# A nanobody against a dinitrogenase iron-molybdenum cofactor biosynthesis protein

A glutamate on a helix stands at the centre of this site, with a pair of alanines on the next turn and a loop bearing phenylalanine, aspartate and lysine alongside. The target is a dinitrogenase iron-molybdenum cofactor biosynthesis protein from Bacillota. All structures and binding outcomes here are computed, not measured.

Target sequence: MKIAIPVNENKPGTDICASFGRAPYYMLHDTESKQTEYLANAAAQSQGGAGLRAAQFIIDSGAEAVLTVRCGQNAANVLNAAGVKIYQTTFDKADENLAAFQEGKLNLLTDIHPGFHKHS

Starting nanobody: QVQLQESGGGLVQPGGSLRLSCAASGDISNLKAVGWYRQAPGHQRELVAVKYRDKDPFYTESVKGRFTISRDNARKMVYLQMNSLKPEDTAVYYCNARLRIRGAPLYSSYDYWGQGTQVTVSS

Computed backbone of the complex, before any changes:
Amino acid sequence: MKIAIPVNENKPGTDICASFGRAPYYMLHDTESKQTEYLANAAAQSQGGAGLRAAQFIIDSGAEAVLTVRCGQNAANVLNAAGVKIYQTTFDKADENLAAFQEGKLNLLTDIHPGFHKHS
Amino acid sequence: QVQLQESGGGLVQPGGSLRLSCAASGDISNLKAVGWYRQAPGHQRELVAVKYRDKDPFYTESVKGRFTISRDNARKMVYLQMNSLKPEDTAVYYCNARLRIRGAPLYSSYDYWGQGTQVTVSS
Repeated sequence: MKIAIPVNENKPGTDICASFGRAPYYMLHDTESKQTEYLANAAAQSQGGAGLRAAQFIIDSGAEAVLTVRCGQNAANVLNAAGVKIYQTTFDKADENLAAFQEGKLNLLTDIHPGFHKHS
Repeated sequence: QVQLQESGGGLVQPGGSLRLSCAASGDISNLKAVGWYRQAPGHQRELVAVKYRDKDPFYTESVKGRFTISRDNARKMVYLQMNSLKPEDTAVYYCNARLRIRGAPLYSSYDYWGQGTQVTVSS
């Protein structure tokens, strides 16, 4: 399975980036091959729609899960519609969050899902 | 500036125990997290244990129940107690400390590493 993480640097030991859509890089890790690559985020400097563009970028990379601090509702809707699960990070380092995810220790991102409807 | 120095590595038989120590010097007033990583020949450095100030310790599955991270704040020491050692635990072990950067984004930190101590588990 491929896992995407917004990160500050394109190297091992990098901190995660709190900005989903404007992260300079995404770390893409394949749990089957054990390969890790760092993809530059072309949308990081865009004037608008960075979250939606980042969501599409992650989908196109083949990621099946994303580990992030936060994610906007529009980006989350696009990711969920594509079957990409969104997990909340609990550690500063991408490597730490990846290890926690593979052990089933990360939860789905709650800031996206609390009370899908406020009216009924 | 922070400096870290590991000690306590060595040769031990399977099933044995070692206690790694990490001495910190310098200003650690903004300490956010301490951790232990290891690197075997031909492999990337991997997480062993991490302790964030306000969280329970986290251990990788391969060491959970066998290893314990702890610290002595008064002595500026971080420890890794390693019990029931296995040949696959053979690696260079590195101490890591992370300090908050005042006024910076939450996920920014000063990252400090020791030079490593060798642990060898073999018959």

Numbering is sequential along each chain, with no antibody scheme. In the starting model, the binder's Y37, L47, V50, Y52 and R98 surround that glutamate, the target's E96. Every substitution is in the binder, and each variant is built from and compared with the incumbent, the best design so far.

## Variant 1

Assume Y59->H is introduced. Is binding to the target predicted to drop?

Result: No, it is predicted to stay about level. Tyrosine and histidine at this CDR2 position both merely graze the target's E103, so there seems little to gain or lose. The starting design remains the incumbent.

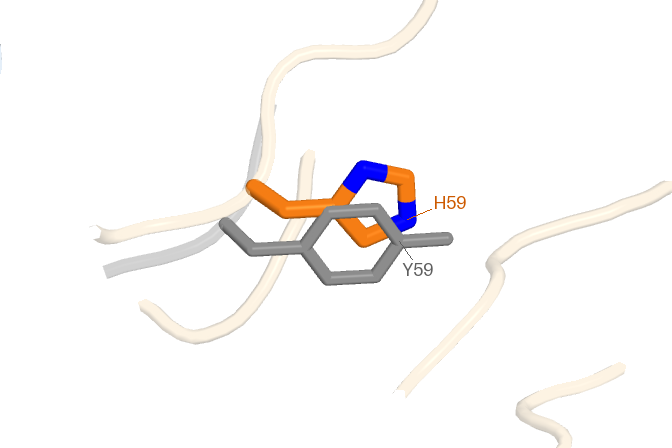
Y59->H, with the old side chain gray and the new one orange; target residues are blue in these close-ups, but none is near enough to appear here. Here and below, any dashes link polar atoms that lie close in one sampled model; the text goes by what most predictions agree on, which may be fewer bonds.

## Variant 2

Quick sanity check on K55->G + F58->Y + Y59->W + S109->Q: predicted gain, loss, or wash?

Result: Loss, and the set is dropped. No reliable pose emerges. Of the replaced residues, only F58 in CDR2 has substantial contacts, resting on the target's F91, A99, A100 and K105. A hydroxyl might fit poorly there, but no single substitution can be blamed.

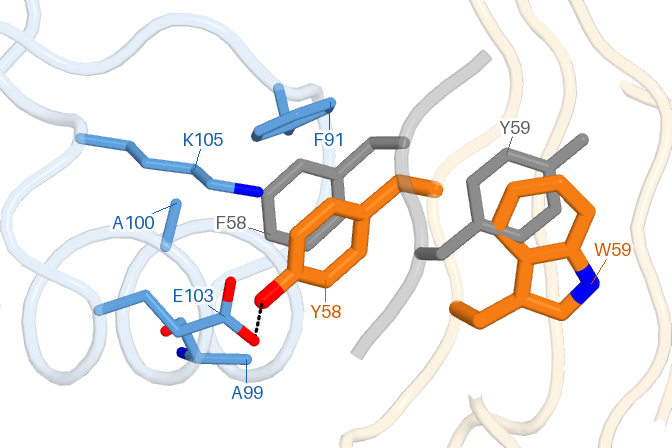
F58->Y and Y59->W beside the target's F91, A99, A100, E103 and K105.

## Variant 3

Would F58->I be expected to disrupt binding?

Result: No, predicted binding improves greatly, and this becomes the incumbent. Isoleucine keeps the packing against the target's F91, A99 and A100 while giving up K105. The binder's Y59 gains a backbone hydrogen bond to the target's E103, framework K64 settles against E103, and the binder's E61 no longer sits close to that like charge. The smaller side chain probably lets this stretch seat better on the helix.

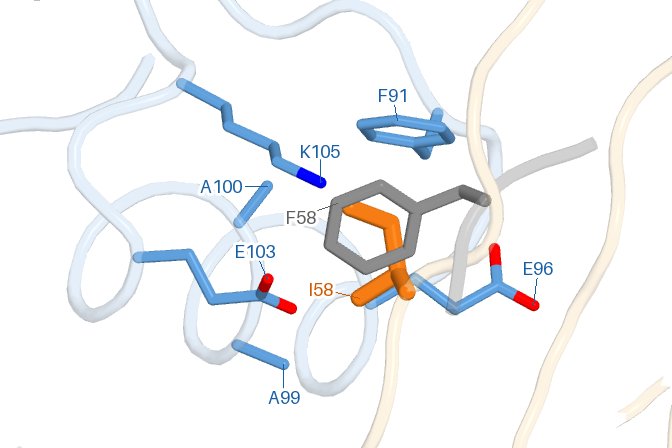
F58->I among the target's F91, E96, A99, A100, E103 and K105.

## Variant 4

Assume V50->H + D56->Q + Y59->K + D111->Q are introduced. Is binding predicted to drop?

Result: Yes, steeply, so the incumbent stays. The complex cannot be modelled with confidence. Histidine may crowd the spot where V50, in CDR2, meets the target's E96, and glutamine cannot keep the salt bridge from D111, in CDR3, to the target's K93. These effects cannot be separated.

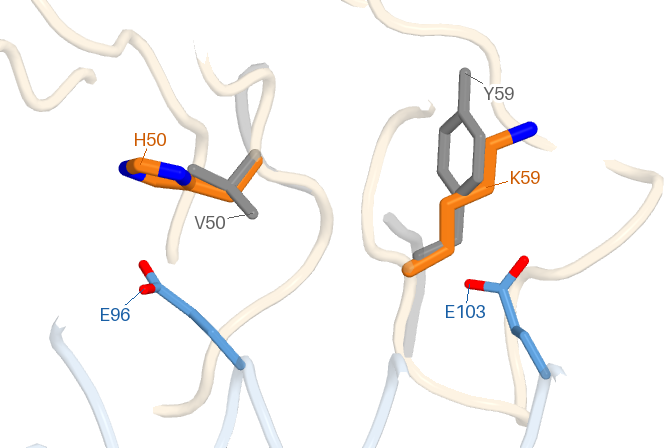
V50->H and Y59->K near the target's E96 and E103, with the variant laid onto the earlier design's pose.

## Variant 5

Quick sanity check on I58->S: predicted gain, loss, or wash?

Result: A large loss, and I58 stays. No dependable pose remains. Small, polar serine presumably cannot cover the nonpolar patch formed by the target's F91, A99 and A100, so simply shrinking this residue is not enough.

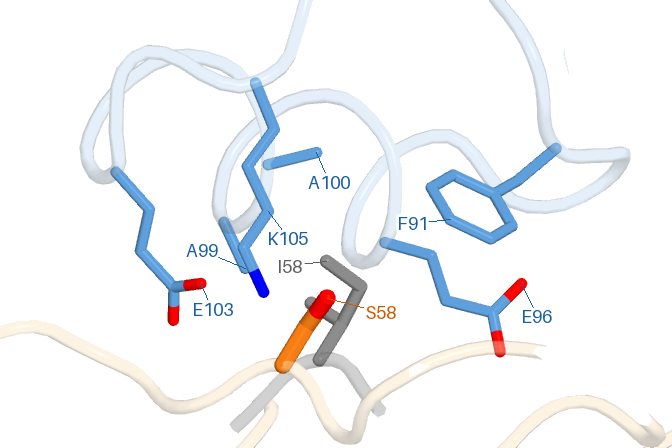
I58->S facing the target's F91, E96, A99, A100, E103 and K105.

## Variant 6

Would Y107->R be expected to disrupt binding?

Result: No, it enhances predicted binding and is carried forward. In the incumbent, this CDR3 tyrosine only brushes the target's D15, I16, A18 and D92. Arginine likewise just skims D15 and I16, but the binder's R98 gains a salt bridge to D92. The benefit may be indirect, or reflect a positive charge near acidic residues.

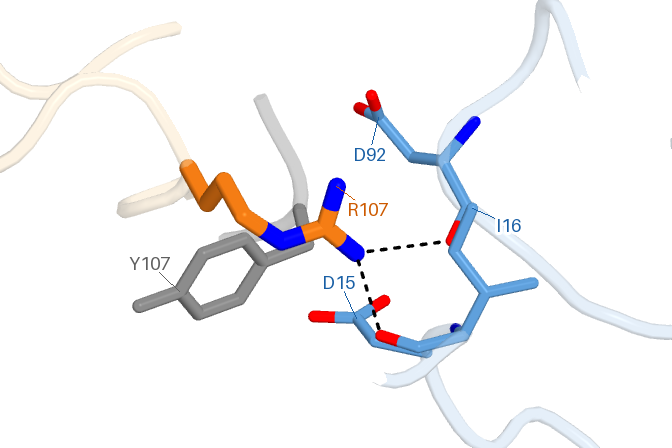
Y107->R near the target's D15, I16 and D92, with the old binder laid onto the new pose.

## Variant 7

Assume D54->G + I58->F + R102->D + R107->Y are introduced. Is binding predicted to drop?

Result: Yes, sharply, and none is kept. The variant has no convincing pose. The binder's D54 and R102 have no steady target contact to lose, while the other substitutions undo both earlier gains. Those reversals are likely contributors, though they are not isolated here.

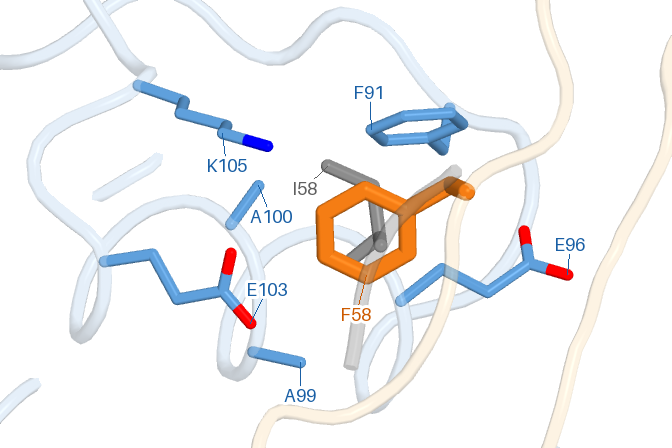
I58->F beside the target's F91, E96, A99, A100, E103 and K105.

## Variant 8

Quick sanity check on K55->R + I58->Y + Y59->N + D111->E: predicted gain, loss, or wash?

Result: A heavy loss, leaving the incumbent in place. R55 adds a hydrogen bond to the backbone of the target's T90, Y58 adds others to the backbone of A99 and A100, and E111 retains the salt bridge to K93. However, the binder's positions 57, 59 and 61 lose hydrogen bonds to the target's K105, E103 and Q102, respectively, and K64 comes off E103. A bulky ring at 58 may lever this stretch away, though any of the substitutions could contribute.

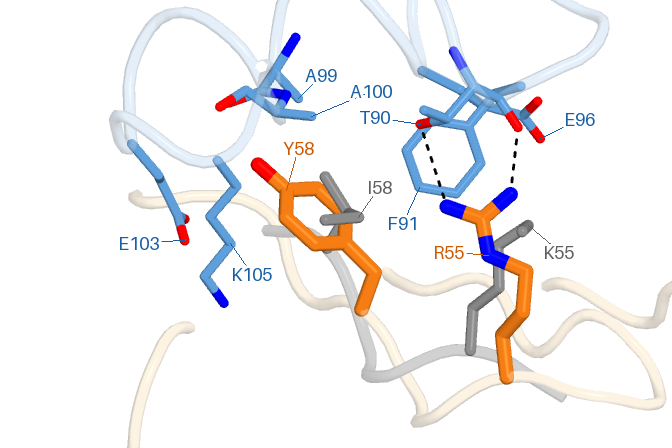
I58->Y and K55->R with the target's T90, F91, E96, A99, A100, E103 and K105.

## Variant 9

Would I58->M be expected to disrupt binding?

Result: Yes, predicted binding is severely weakened, so isoleucine stays. Methionine still lies against the target's F91, A99 and A100 and also reaches E96, so the contacts do not explain the drop. A flexible chain may fit this patch less well than a compact, branched one.

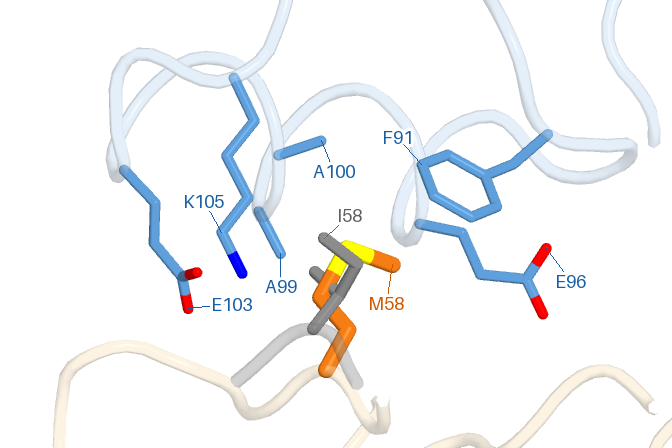
I58->M among the target's F91, E96, A99, A100, E103 and K105.

## Variant 10

Assume Y52->I is introduced. Is binding predicted to drop?

Result: Yes, a great deal, and Y52 stays. This CDR2 tyrosine nestles against the target's F91, D92 and E96, hydrogen bonding to the D92 backbone and to E96. Isoleucine has neither ring nor hydroxyl, which probably explains why no reliable pose is found.

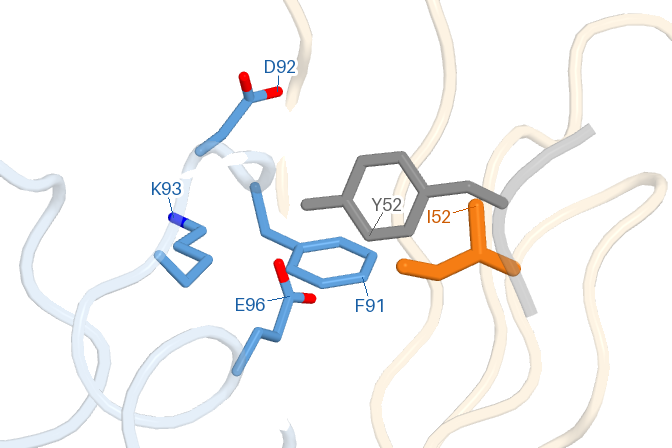
Y52->I beside the target's F91, D92, K93 and E96.

## Variant 11

Quick sanity check on K32->L: predicted gain, loss, or wash?

Result: Loss, so lysine is retained. K32, in CDR1, forms a salt bridge with the target's D92, whereas uncharged leucine hardly reaches it. The missing charge pair is the likely cost.

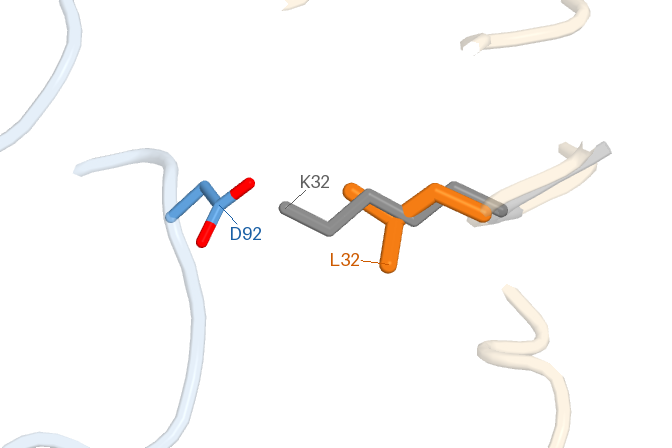
K32->L next to the target's D92.

## Variant 12

Would R98->Y be expected to disrupt binding?

Result: Yes, predicted binding suffers greatly, and R98 stays. This CDR3 arginine forms salt bridges with the target's D92 and E96 and lies against K93 despite their like charges. Neutral tyrosine cannot supply those bridges, plausibly why the model finds no trustworthy pose.

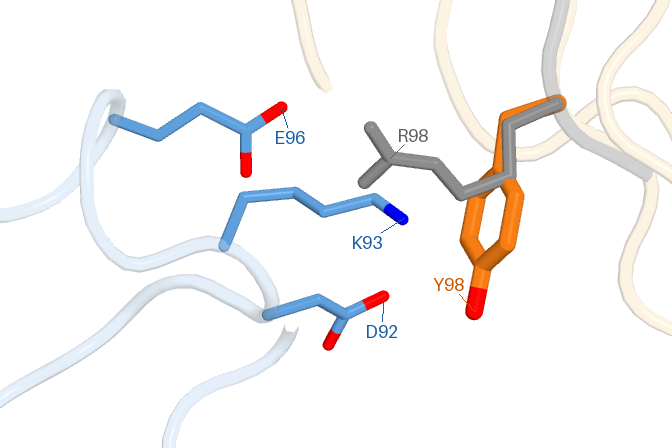
R98->Y near the target's D92, K93 and E96, with the variant laid onto the earlier design's pose.

## Variant 13

Assume V50->L is introduced. Is binding predicted to drop?

Result: Yes, steeply, so valine stays. Both side chains rest on the target's E96, but the neighbours shift. The binder's Y52 gains a hydrogen bond to D92, I58 trades A99 for E96, and L47 loses the target's D95. This suggests a snug spot where even an extra carbon disturbs the fit.

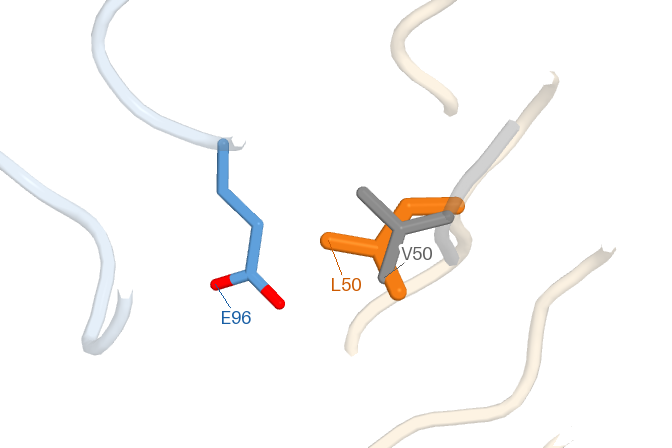
V50->L against the target's E96.

## Variant 14

Quick sanity check on K32->N + Y52->L + Y59->H + D111->N: predicted gain, loss, or wash?

Result: A large loss, and the set is discarded. No credible pose emerges. The substitutions remove the charges that pair with the target's D92 and K93, along with the tyrosine that hydrogen bonds to E96. Variants 10 and 11 make positions 52 and 32 likely culprits, without settling their shares.

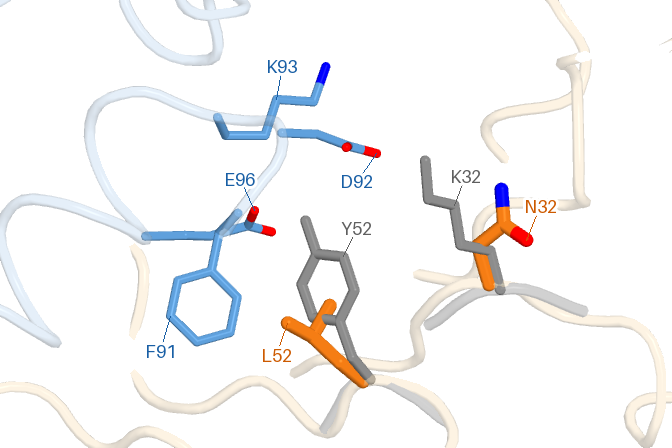
Y52->L and K32->N near the target's F91, D92, K93 and E96, with the variant laid onto the earlier design's pose.

## Variant 15

Would K55->F + Y59->H + R102->P + L106->P be expected to disrupt binding?

Result: No, predicted binding improves, and the whole set enters the incumbent. In CDR2, F55 extends lysine's packing on the target's F91 to T90, and H59 preserves the backbone hydrogen bond to E103. Positions 102 and 106 make no steady target contact before or after, though prolines may stiffen CDR3. The gain comes despite losing the binder's E61 hydrogen bond to Q102 and D111 salt bridge to K93, and no single substitution can claim it.

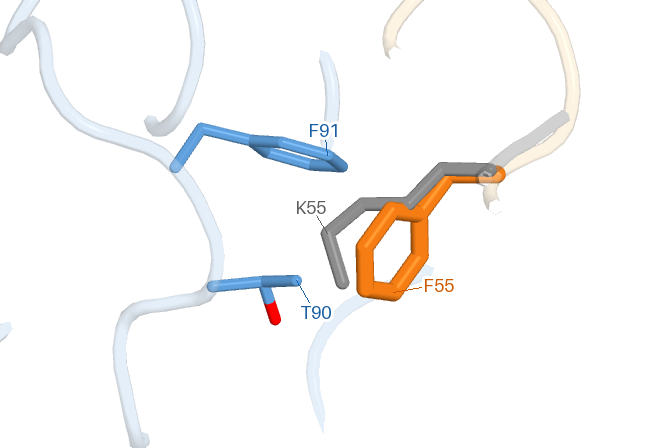
K55->F beside the target's T90 and F91.

## Variant 16

Assume S109->N is introduced. Is binding predicted to drop?

Result: No, it is predicted to hold roughly level, and the incumbent stays. This CDR3 serine has no steady target contact, and asparagine only grazes the target's D92, apparently too lightly to matter.

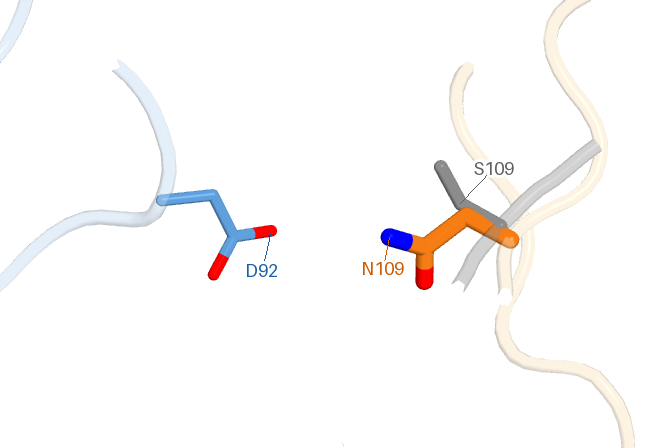
S109->N near the target's D92.

## Variant 17

Quick sanity check on Y52->W + D56->E + I58->V + R107->F: predicted gain, loss, or wash?

Result: A large loss, so none is adopted. E56 gains a salt bridge to the target's K105, and V58 touches the same patch as isoleucine. But W52, while still hydrogen bonding to E96, loses the packing there and the bond to the D92 backbone. F107 abandons the contacts that arginine now makes with I16 and D92, and R98 loses its D92 bridge. A weakened hold around D92 is a plausible shared cause.

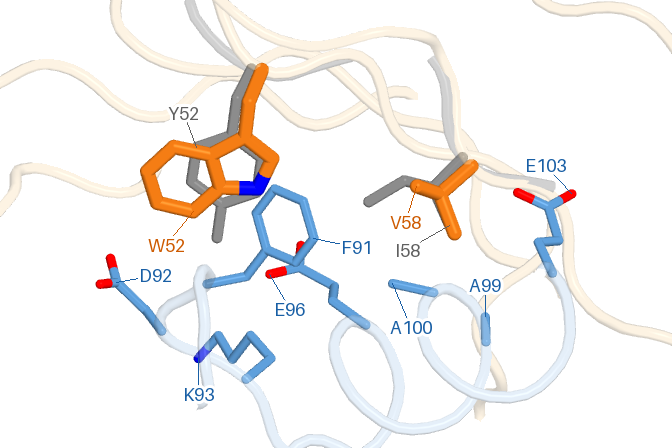
I58->V and Y52->W with the target's F91, D92, K93, E96, A99, A100 and E103.

## What the target wants

The best design overall is variant 15, carrying K55->F + F58->I + Y59->H + R102->P + L106->P + Y107->R. It is predicted to bind far better than the start, with a confidently modelled interface.

Final nanobody: QVQLQESGGGLVQPGGSLRLSCAASGDISNLKAVGWYRQAPGHQRELVAVKYRDFDPIHTESVKGRFTISRDNARKMVYLQMNSLKPEDTAVYYCNARLRIPGAPPRSSYDYWGQGTQVTVSS

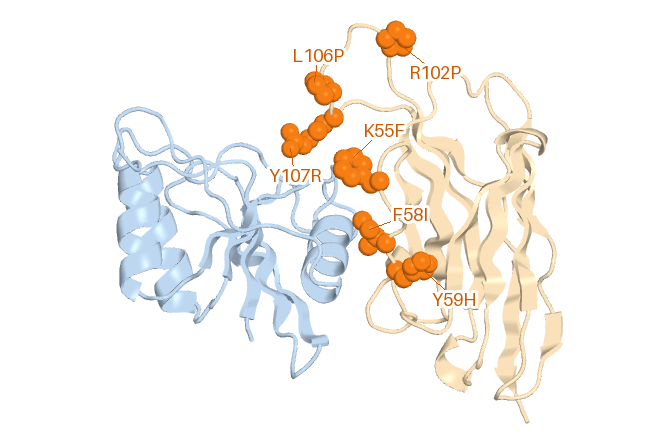
The final complex, with the target pale blue, the binder pale orange and the side chains that differ from the start as orange spheres.

At the target's acidic D92 and E96, the predictions favor positive partners, the binder's K32 and R98, together with tyrosine at 52 for packing and hydrogen bonds and a small valine at 50. Arginine is preferred to tyrosine at nearby 107.

On the target's F91, A99 and A100 patch, they favor compact, nonpolar isoleucine at binder position 58 over phenylalanine, methionine or serine. Position 59 holds E103 through its backbone and accepts tyrosine or histidine. Phenylalanine at 55 and prolines at 102 and 106 are supported only as part of a group.

The predictions argue against removing the charges at 32 and 98, replacing Y52, or adding bulk at 50 or 58. A new hydrogen bond or salt bridge is no reason to accept a substitution if the fit around the target's D92, E96 and E103 suffers.